# Substitutions in a minibinder against a SET domain-containing protein

The starting design is a 74-residue minibinder with three helices and a long N-terminal loop, directed against a SET domain-containing protein.

Target sequence: MMSELVVVRDSGIHGKGGYAASDIPSGTRVIEYVGEIISREEGDRRFNAQLEQGRITGSGMVYVFEMDETHDLDGNVDNNPARFINHSCSPNCKVEITERHIWIIAARDIKKGEELSFNYGYDDLLNYRDHPCRCGSPRCVGYILDESIWPRIQQLPTPSPEISPHSAP

Starting binder sequence: QRPITYDDVYLGDGSRDPEQLRLFEEFLRTGDLEVFDRYLALAEEDAREIYRDNRRHLERFIASLRRLRERAAQ

Computed backbone of the complex, before any changes:
């Protein structure tokens, strides 16, 4: 199943990615993120299992989205090519959830051949180091994390190789 | 059992809550679980503010703290 706007290809370095098949104007619904609608309890179980699988293999992703107050969506299905769209700390797409549909929306004009990305929106302040980010953006915070919590990690003390000014001659 | 390190814990904004860092570093130095429990209480207090509008994510964080406490006891 392919969207007319998304081509999935191997990046060679980071596994698979979603790429713009043509120029995409800002505001376009690029592709729907589809999957199995599941309860919140099953969503928690699958989220944790997919996270642990990713730790073990070094390459797995978590495909579970919060859909509404009672259900999640698990996008790990063959007919969801959107599952190959990677995270970025400075993405060109955003997520819109409306009436139990999850849409990947162009957040700016996107040129043909450009890799598509969105922020995965994780907010796990305890285990975020399990999700390193190598998106290459100048604004990258080093981890897959929602922008709203970046201040909580960027303000942590950085270990100093030298002691305070008092250690000067 | 793998020792707990800085990579396993939430330490918040050290400039606003330096007590979390102090308690955690004391725990690393001494292995004192009562000290670790004090660190965990502060981490949970922060989480209740950060996730105040998302009970699901708060409960997930607290469950992770509980698992971390179990590791520290081993």

All structures and outcomes here are computed, reflecting a model's picture of the interface and no experiment.

Binder Y10, I50, Y51, F61 and L65 gather around target L125 and L126, with Y51 also hydrogen bonding to the backbone of target D123 and L125. On helix 3, binder R56, H57 and R60 face an acidic patch formed by target D44, E66, D72 and D123. In the loop, binder D7 pairs with target R129. Each design below is compared with the parent sequence, the best one up to that point.

## 1. Positions 14 and 50

The binder substitutions are G to A at position 14 and I to F at position 50. Loop residue G14 grazes target Q155 and P157, while I50, on helix 2, packs against target L125 and R152.

Engineered into the parent sequence, the pair is predicted to tighten binding, and both are carried forward. F50 keeps those partners and adds target I149, whereas A14 makes no consistent contact. Binder Y10 and D46 now engage target R152, and binder V9 loses its backbone hydrogen bond to target R129. The larger ring may fill a hydrophobic space better, although neither substitution is tested alone.

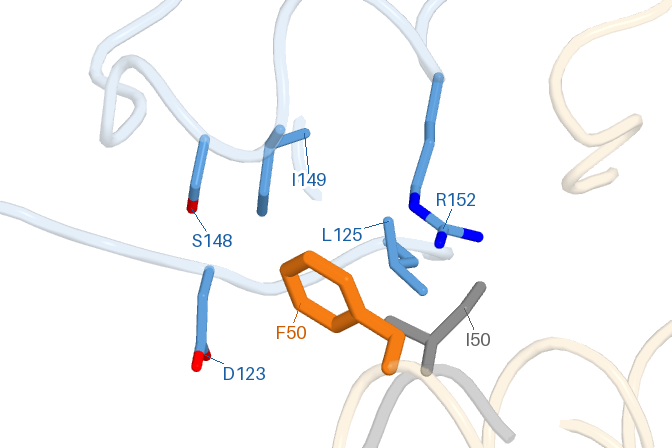
I to F at position 50 near target L125, I149 and R152, with the old side chain gray, the new one orange and target residues blue. Only one of the repeated predictions is pictured each time, with dashes for its possible hydrogen bonds; the description keeps to bonds found in a majority of the models.

## 2. Positions 9 and 13

This design changes V to H at position 9 and D to Q at position 13, both in the loop. V9 brushes target L126 and R129, and D13 brushes target P151.

The substitutions likely make a far looser binder in the model, and are discarded. No reliable bound arrangement emerges. Such marginal contacts do not explain so large a loss.

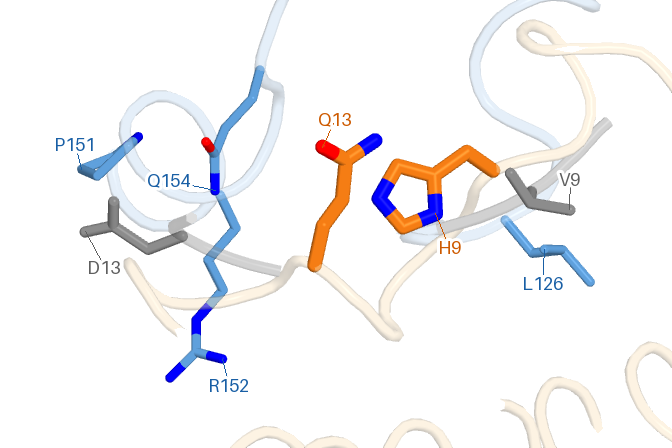
V to H at position 9 and D to Q at position 13, overlaid on the parent's pose near target L126, P151 and R152.

## 3. Positions 8 and 57

Here D goes to T at position 8 and H to R at position 57. D8 only skims target L126, while H57 packs against and hydrogen bonds to target E66 and D123.

The computed effect on binding is strongly unfavorable, and the parent stays. The binder cannot be placed with confidence. Arginine complements the nearby acids in charge but may be too long for this site; T8 could also contribute.

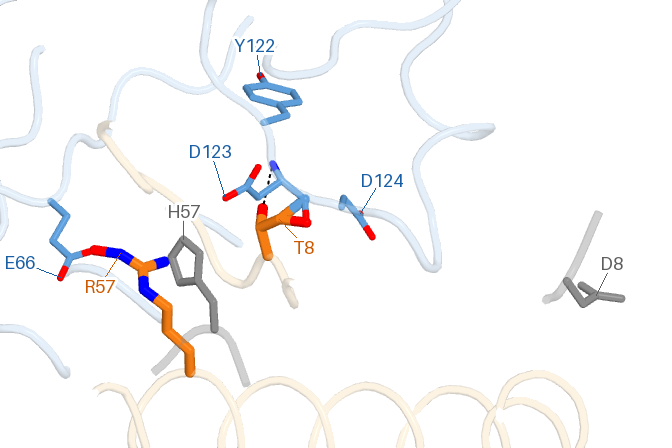
D to T at position 8 and H to R at position 57, with target E66, D123 and D124.

## 4. Positions 10 and 13

The loop receives Y to I at position 10 and D to F at position 13. Y10 lies against target L125 and R152 and hydrogen bonds to the latter. D13 lightly touches target P151.

With both present, the binder's hold is expected to loosen sharply, so neither is kept. The binding mode becomes uncertain. Isoleucine lacks tyrosine's broad ring and hydroxyl, a plausible cost, though F13 may also disturb the loop.

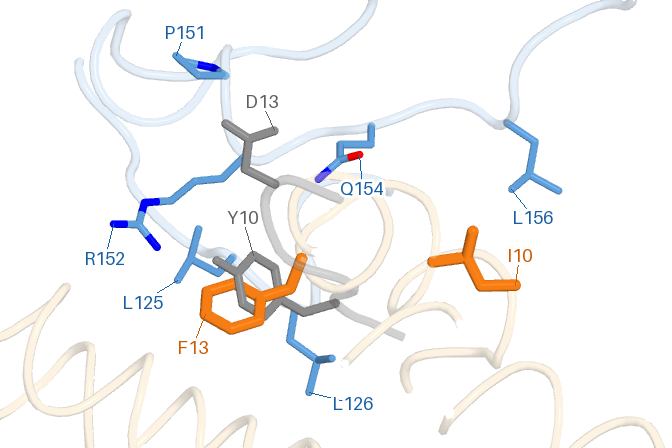
Y to I at position 10 and D to F at position 13, overlaid on the parent's pose near target L125, L126, P151 and R152.

## 5. Positions 21, 51 and 56

This design combines L to W at position 21, Y to V at position 51 and R to Y at position 56. L21, on helix 1, has no persistent target contact. Y51 packs on target D123 and L125 and bonds to their backbone. R56 forms salt bridges with target D44, E66 and D72 and hydrogen bonds to the backbone of target R40.

Predicted binding strength seems far lower than for the parent sequence, which is retained. No dependable complex results. Valine has no side-chain hydrogen bond to offer and tyrosine has no positive charge, so separate anchors probably weaken together.

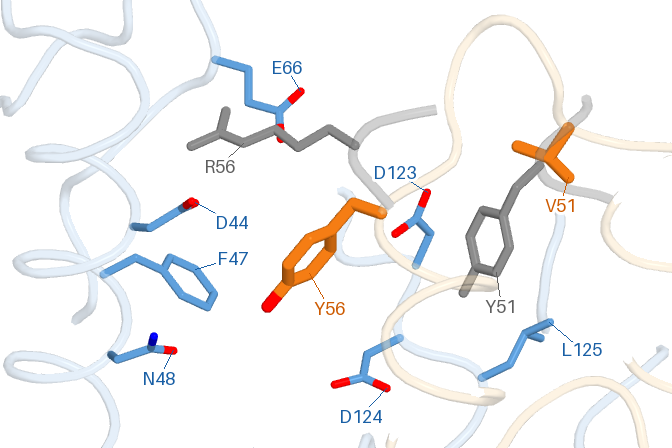
Y to V at position 51 and R to Y at position 56, overlaid on the parent's pose near target D44, E66, D123 and L125.

## 6. Positions 46, 56 and 60

The substitutions are D to L at position 46, R to Q at position 56 and R to Y at position 60. D46, on helix 2, pairs with target R152. R56 sits in the acidic patch, where R60 also bridges to target D44 and E66.

Introduced into the parent sequence, they greatly loosen modelled binding and are dropped. The binder's position is unresolved. Every replacement is neutral, which suggests that lost charge pairing is responsible.

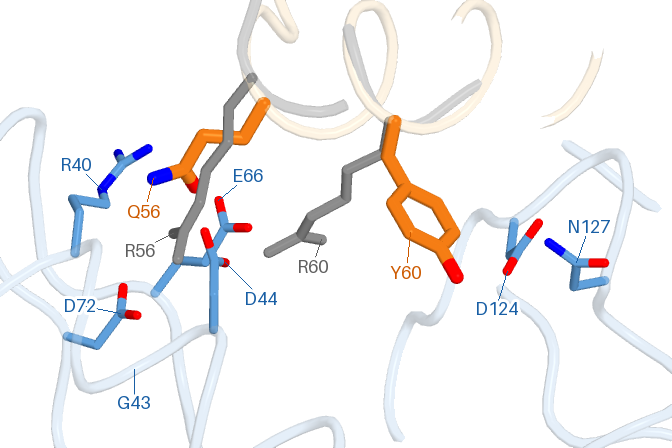
R to Q at position 56 and R to Y at position 60, overlaid on the parent's pose near target D44, E66 and D72.

## 7. Positions 8, 57 and 61

This design changes D to N at position 8, H to N at position 57 and F to I at position 61. D8 skims target L126, H57 bonds to target E66 and D123, and F61, on helix 3, packs against target L125 and L126.

The combination likely makes a tighter binder, by prediction, and becomes the parent sequence. N8 still skims target L126, N57 bonds to target D123 but not E66, and I61 only grazes target D124, L125 and L126. Elsewhere, binder V9 gains a backbone hydrogen bond to target Y128 and packs on target L156. Binder Y10 gains target L126, and both Y10 and F50 lose contact with target R152. Smaller side chains on helix 3 may let the loop settle differently, but no single substitution can be credited.

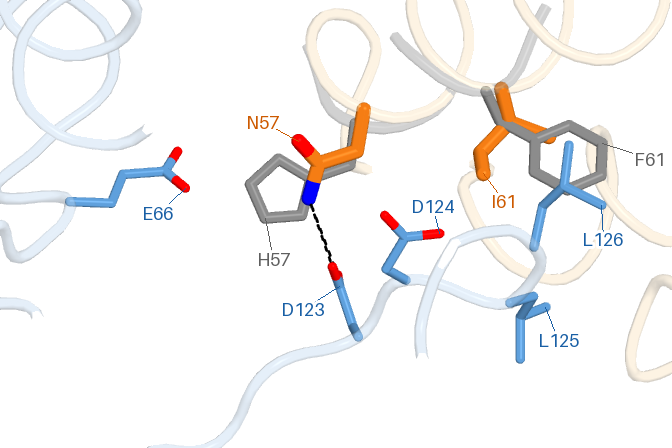
H to N at position 57 and F to I at position 61, with target E66, D123, L125 and L126.

## 8. Positions 13 and 56

Here D goes to E at position 13 and R to D at position 56. In the new parent, D13 brushes target R152 and Q155, and R56 bridges to target D44 and D72.

The predicted effect on binding is heavily unfavorable, and neither is adopted. No trustworthy pose is found. An acid facing the target's acids is probably repelled, although even the conservative change at position 13 cannot be cleared.

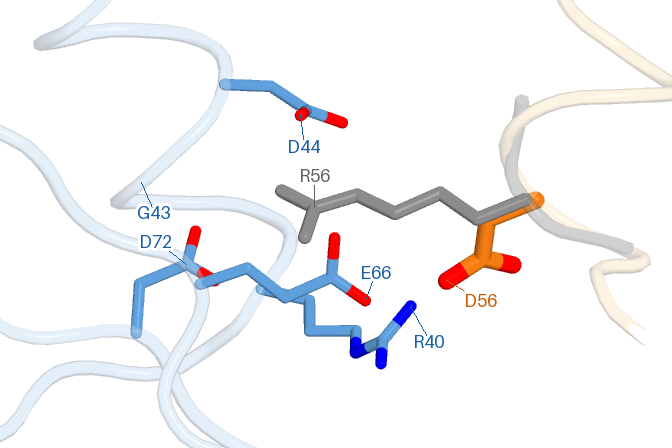
R to D at position 56, overlaid on the parent's pose near target R40, D44 and D72.

## 9. Positions 6, 14 and 50

The design carries Y to R at position 6, A to G at position 14 and F to I at position 50. Y6 rests on target P157 and P159. A14 now packs on target Q155 and bonds to it through the backbone, and F50 contacts target L125 and I149.

With these in place, the modelled hold loosens markedly, and the parent stands. The arrangement is unreliable. Aromatic rings stack well on prolines, so losing Y6 may matter, as may a more flexible G14 and a smaller I50.

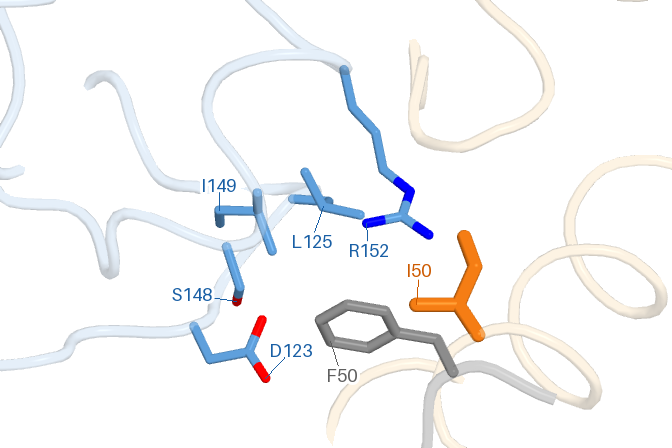
F to I at position 50, with target L125, I149 and R152.

## 10. Positions 60 and 65

Helix 3 receives R to Y at position 60 and L to Y at position 65. R60 pairs with target D44, and L65 packs on target L126.

Computed binding strength appears far below that of the parent sequence, so both are set aside. The binder has no well-defined placement. As in design 6, Y60 cannot form a salt bridge, and the bulkier Y65 may crowd the leucine contact.

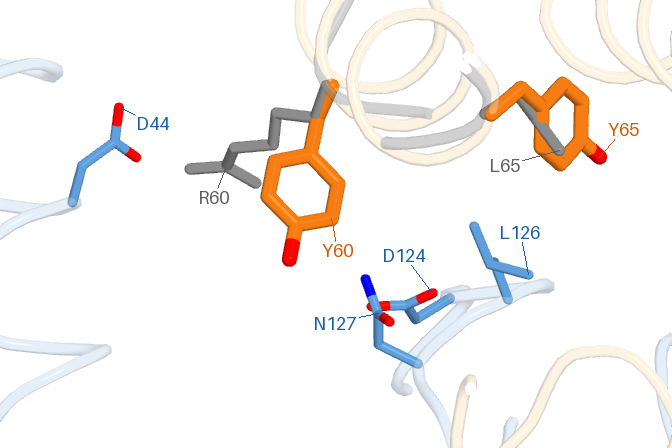
R to Y at position 60 and L to Y at position 65, overlaid on the parent's pose near target D44 and L126.

## 11. Positions 11 and 65

The substitutions are L to V at position 11 and L to P at position 65. L11 nestles among target L125, Y128, R152, I153 and L156, making backbone hydrogen bonds with L125 and R152. L65 meets target L126.

Built into the parent sequence, they are predicted to loosen binding severely and are rejected. No convincing complex forms. Valine may underfill the pocket, and proline probably distorts helix 3.

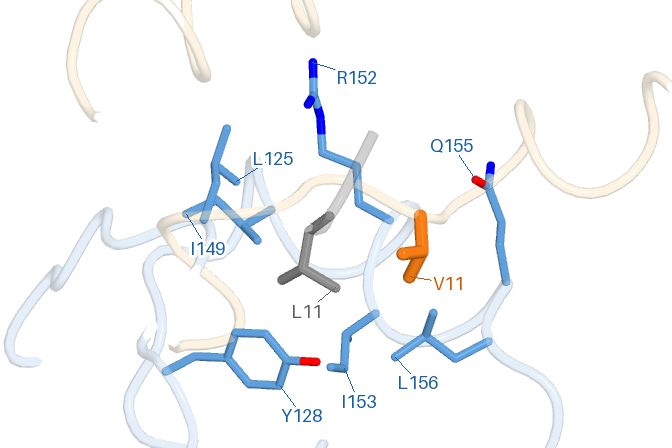
L to V at position 11, overlaid on the parent's pose near target L125, Y128, I153 and L156.

## 12. Positions 5, 50 and 56

This design combines T to V at position 5, F to Y at position 50 and R to L at position 56. T5 has no stable target contact, F50 lies on target L125 and I149, and R56 pairs with target D44 and D72.

The modelled result is likely a much looser binder, and the parent is kept. Its placement is doubtful. Leucine cannot balance the target's acids, and the hydroxyl of Y50 may sit poorly among nonpolar neighbors.

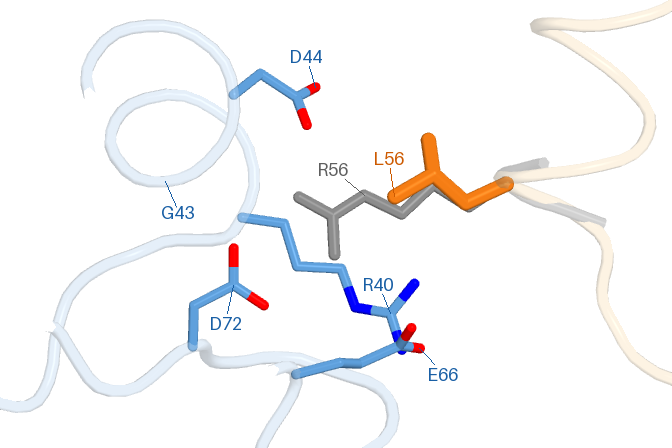
R to L at position 56, overlaid on the parent's pose near target R40, D44 and D72.

## 13. Positions 4, 6 and 46

The changes are I to L at position 4, Y to W at position 6 and D to S at position 46. I4 makes no lasting target contact, Y6 covers target P157 and P159, and D46 pairs with target R152.

The expected effect on binding is very unfavorable, and none is carried forward. The pose is indeterminate. Serine, like leucine in design 6, forfeits the salt bridge, and tryptophan may fit the prolines less well despite being aromatic.

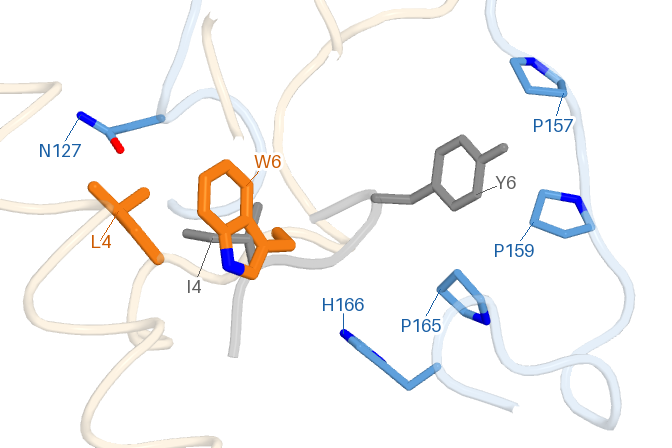
I to L at position 4 and Y to W at position 6, overlaid on the parent's pose near target P157 and P159.

## 14. Positions 7 and 68

Here D goes to E at position 7 and L to N at position 68. D7 forms a salt bridge with target R129, and L68, on helix 3, just reaches target L126.

Given these substitutions, the predicted hold slackens considerably, and the parent is unchanged. No credible binding mode remains. The contacts explain little, since glutamate keeps the charge; its extra length, or a polar N68 unsettling the fold, may be involved.

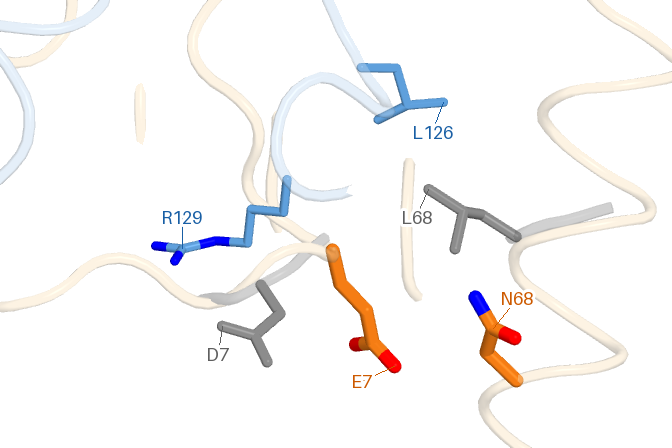
D to E at position 7 and L to N at position 68, overlaid on the parent's pose near target L126 and R129.

## 15. Positions 13, 51 and 56

This design has D to Y at position 13, Y to M at position 51 and R to D at position 56. D13 brushes target R152 and Q155, Y51 bonds to the backbone of target D123 and L125, and R56 bridges to target D44 and D72.

Modelled binding strength seems much lower than for the parent sequence, and all are discarded. The complex is again poorly defined. Methionine cannot replace the tyrosine hydroxyl, and D56 probably repeats the charge conflict inferred in design 8.

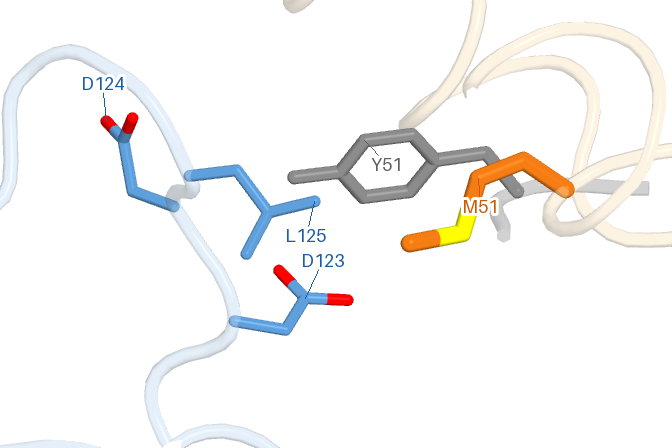
Y to M at position 51, overlaid on the parent's pose near target D123, D124 and L125.

## The final design and what the target favors

Design 7 is the best overall, with a confidently modelled interface and far better predicted binding than the start. It carries N8, A14, F50, N57 and I61.

Final binder sequence: QRPITYDNVYLGDASRDPEQLRLFEEFLRTGDLEVFDRYLALAEEDAREFYRDNRRNLERIIASLRRLRERAAQ

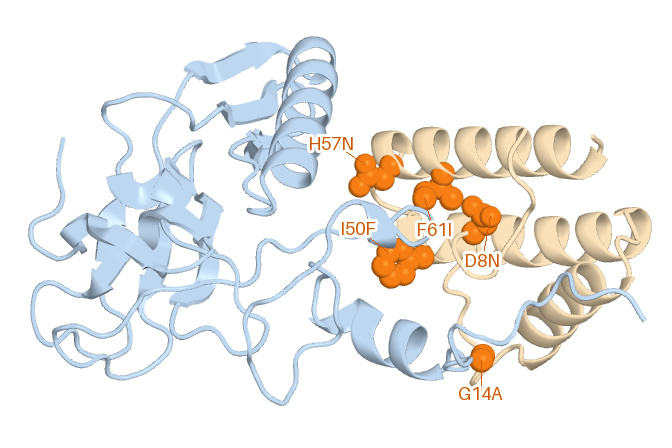
The final complex, with the target pale blue, the binder pale orange and side chains that differ from the start as orange spheres.

The predictions favor a hydrophobic center around target L125 and L126, supplied by binder Y10, L11, F50, Y51 and L65. They favor leucine in the pocket at position 11, a nonpolar ring at 50, and tyrosine at 51 to bond to the target backbone. Binder Y6 and A14 extend the interface along target Q155, P157 and P159. Around this center they favor complementary charges: binder R56 and R60 toward the acidic patch, and binder D7 and D46 toward target R129 and R152. Compact N57 and I61 are favored in combination with N8.

The predictions argue against neutralizing or reversing those charges, shrinking L11, removing the Y51 hydroxyl, or placing proline in helix 3. Every design that replaces binder R56 fares far worse, but so does every one that replaces the lightly engaged D13. Because substitutions always come in groups, each preference remains an inference.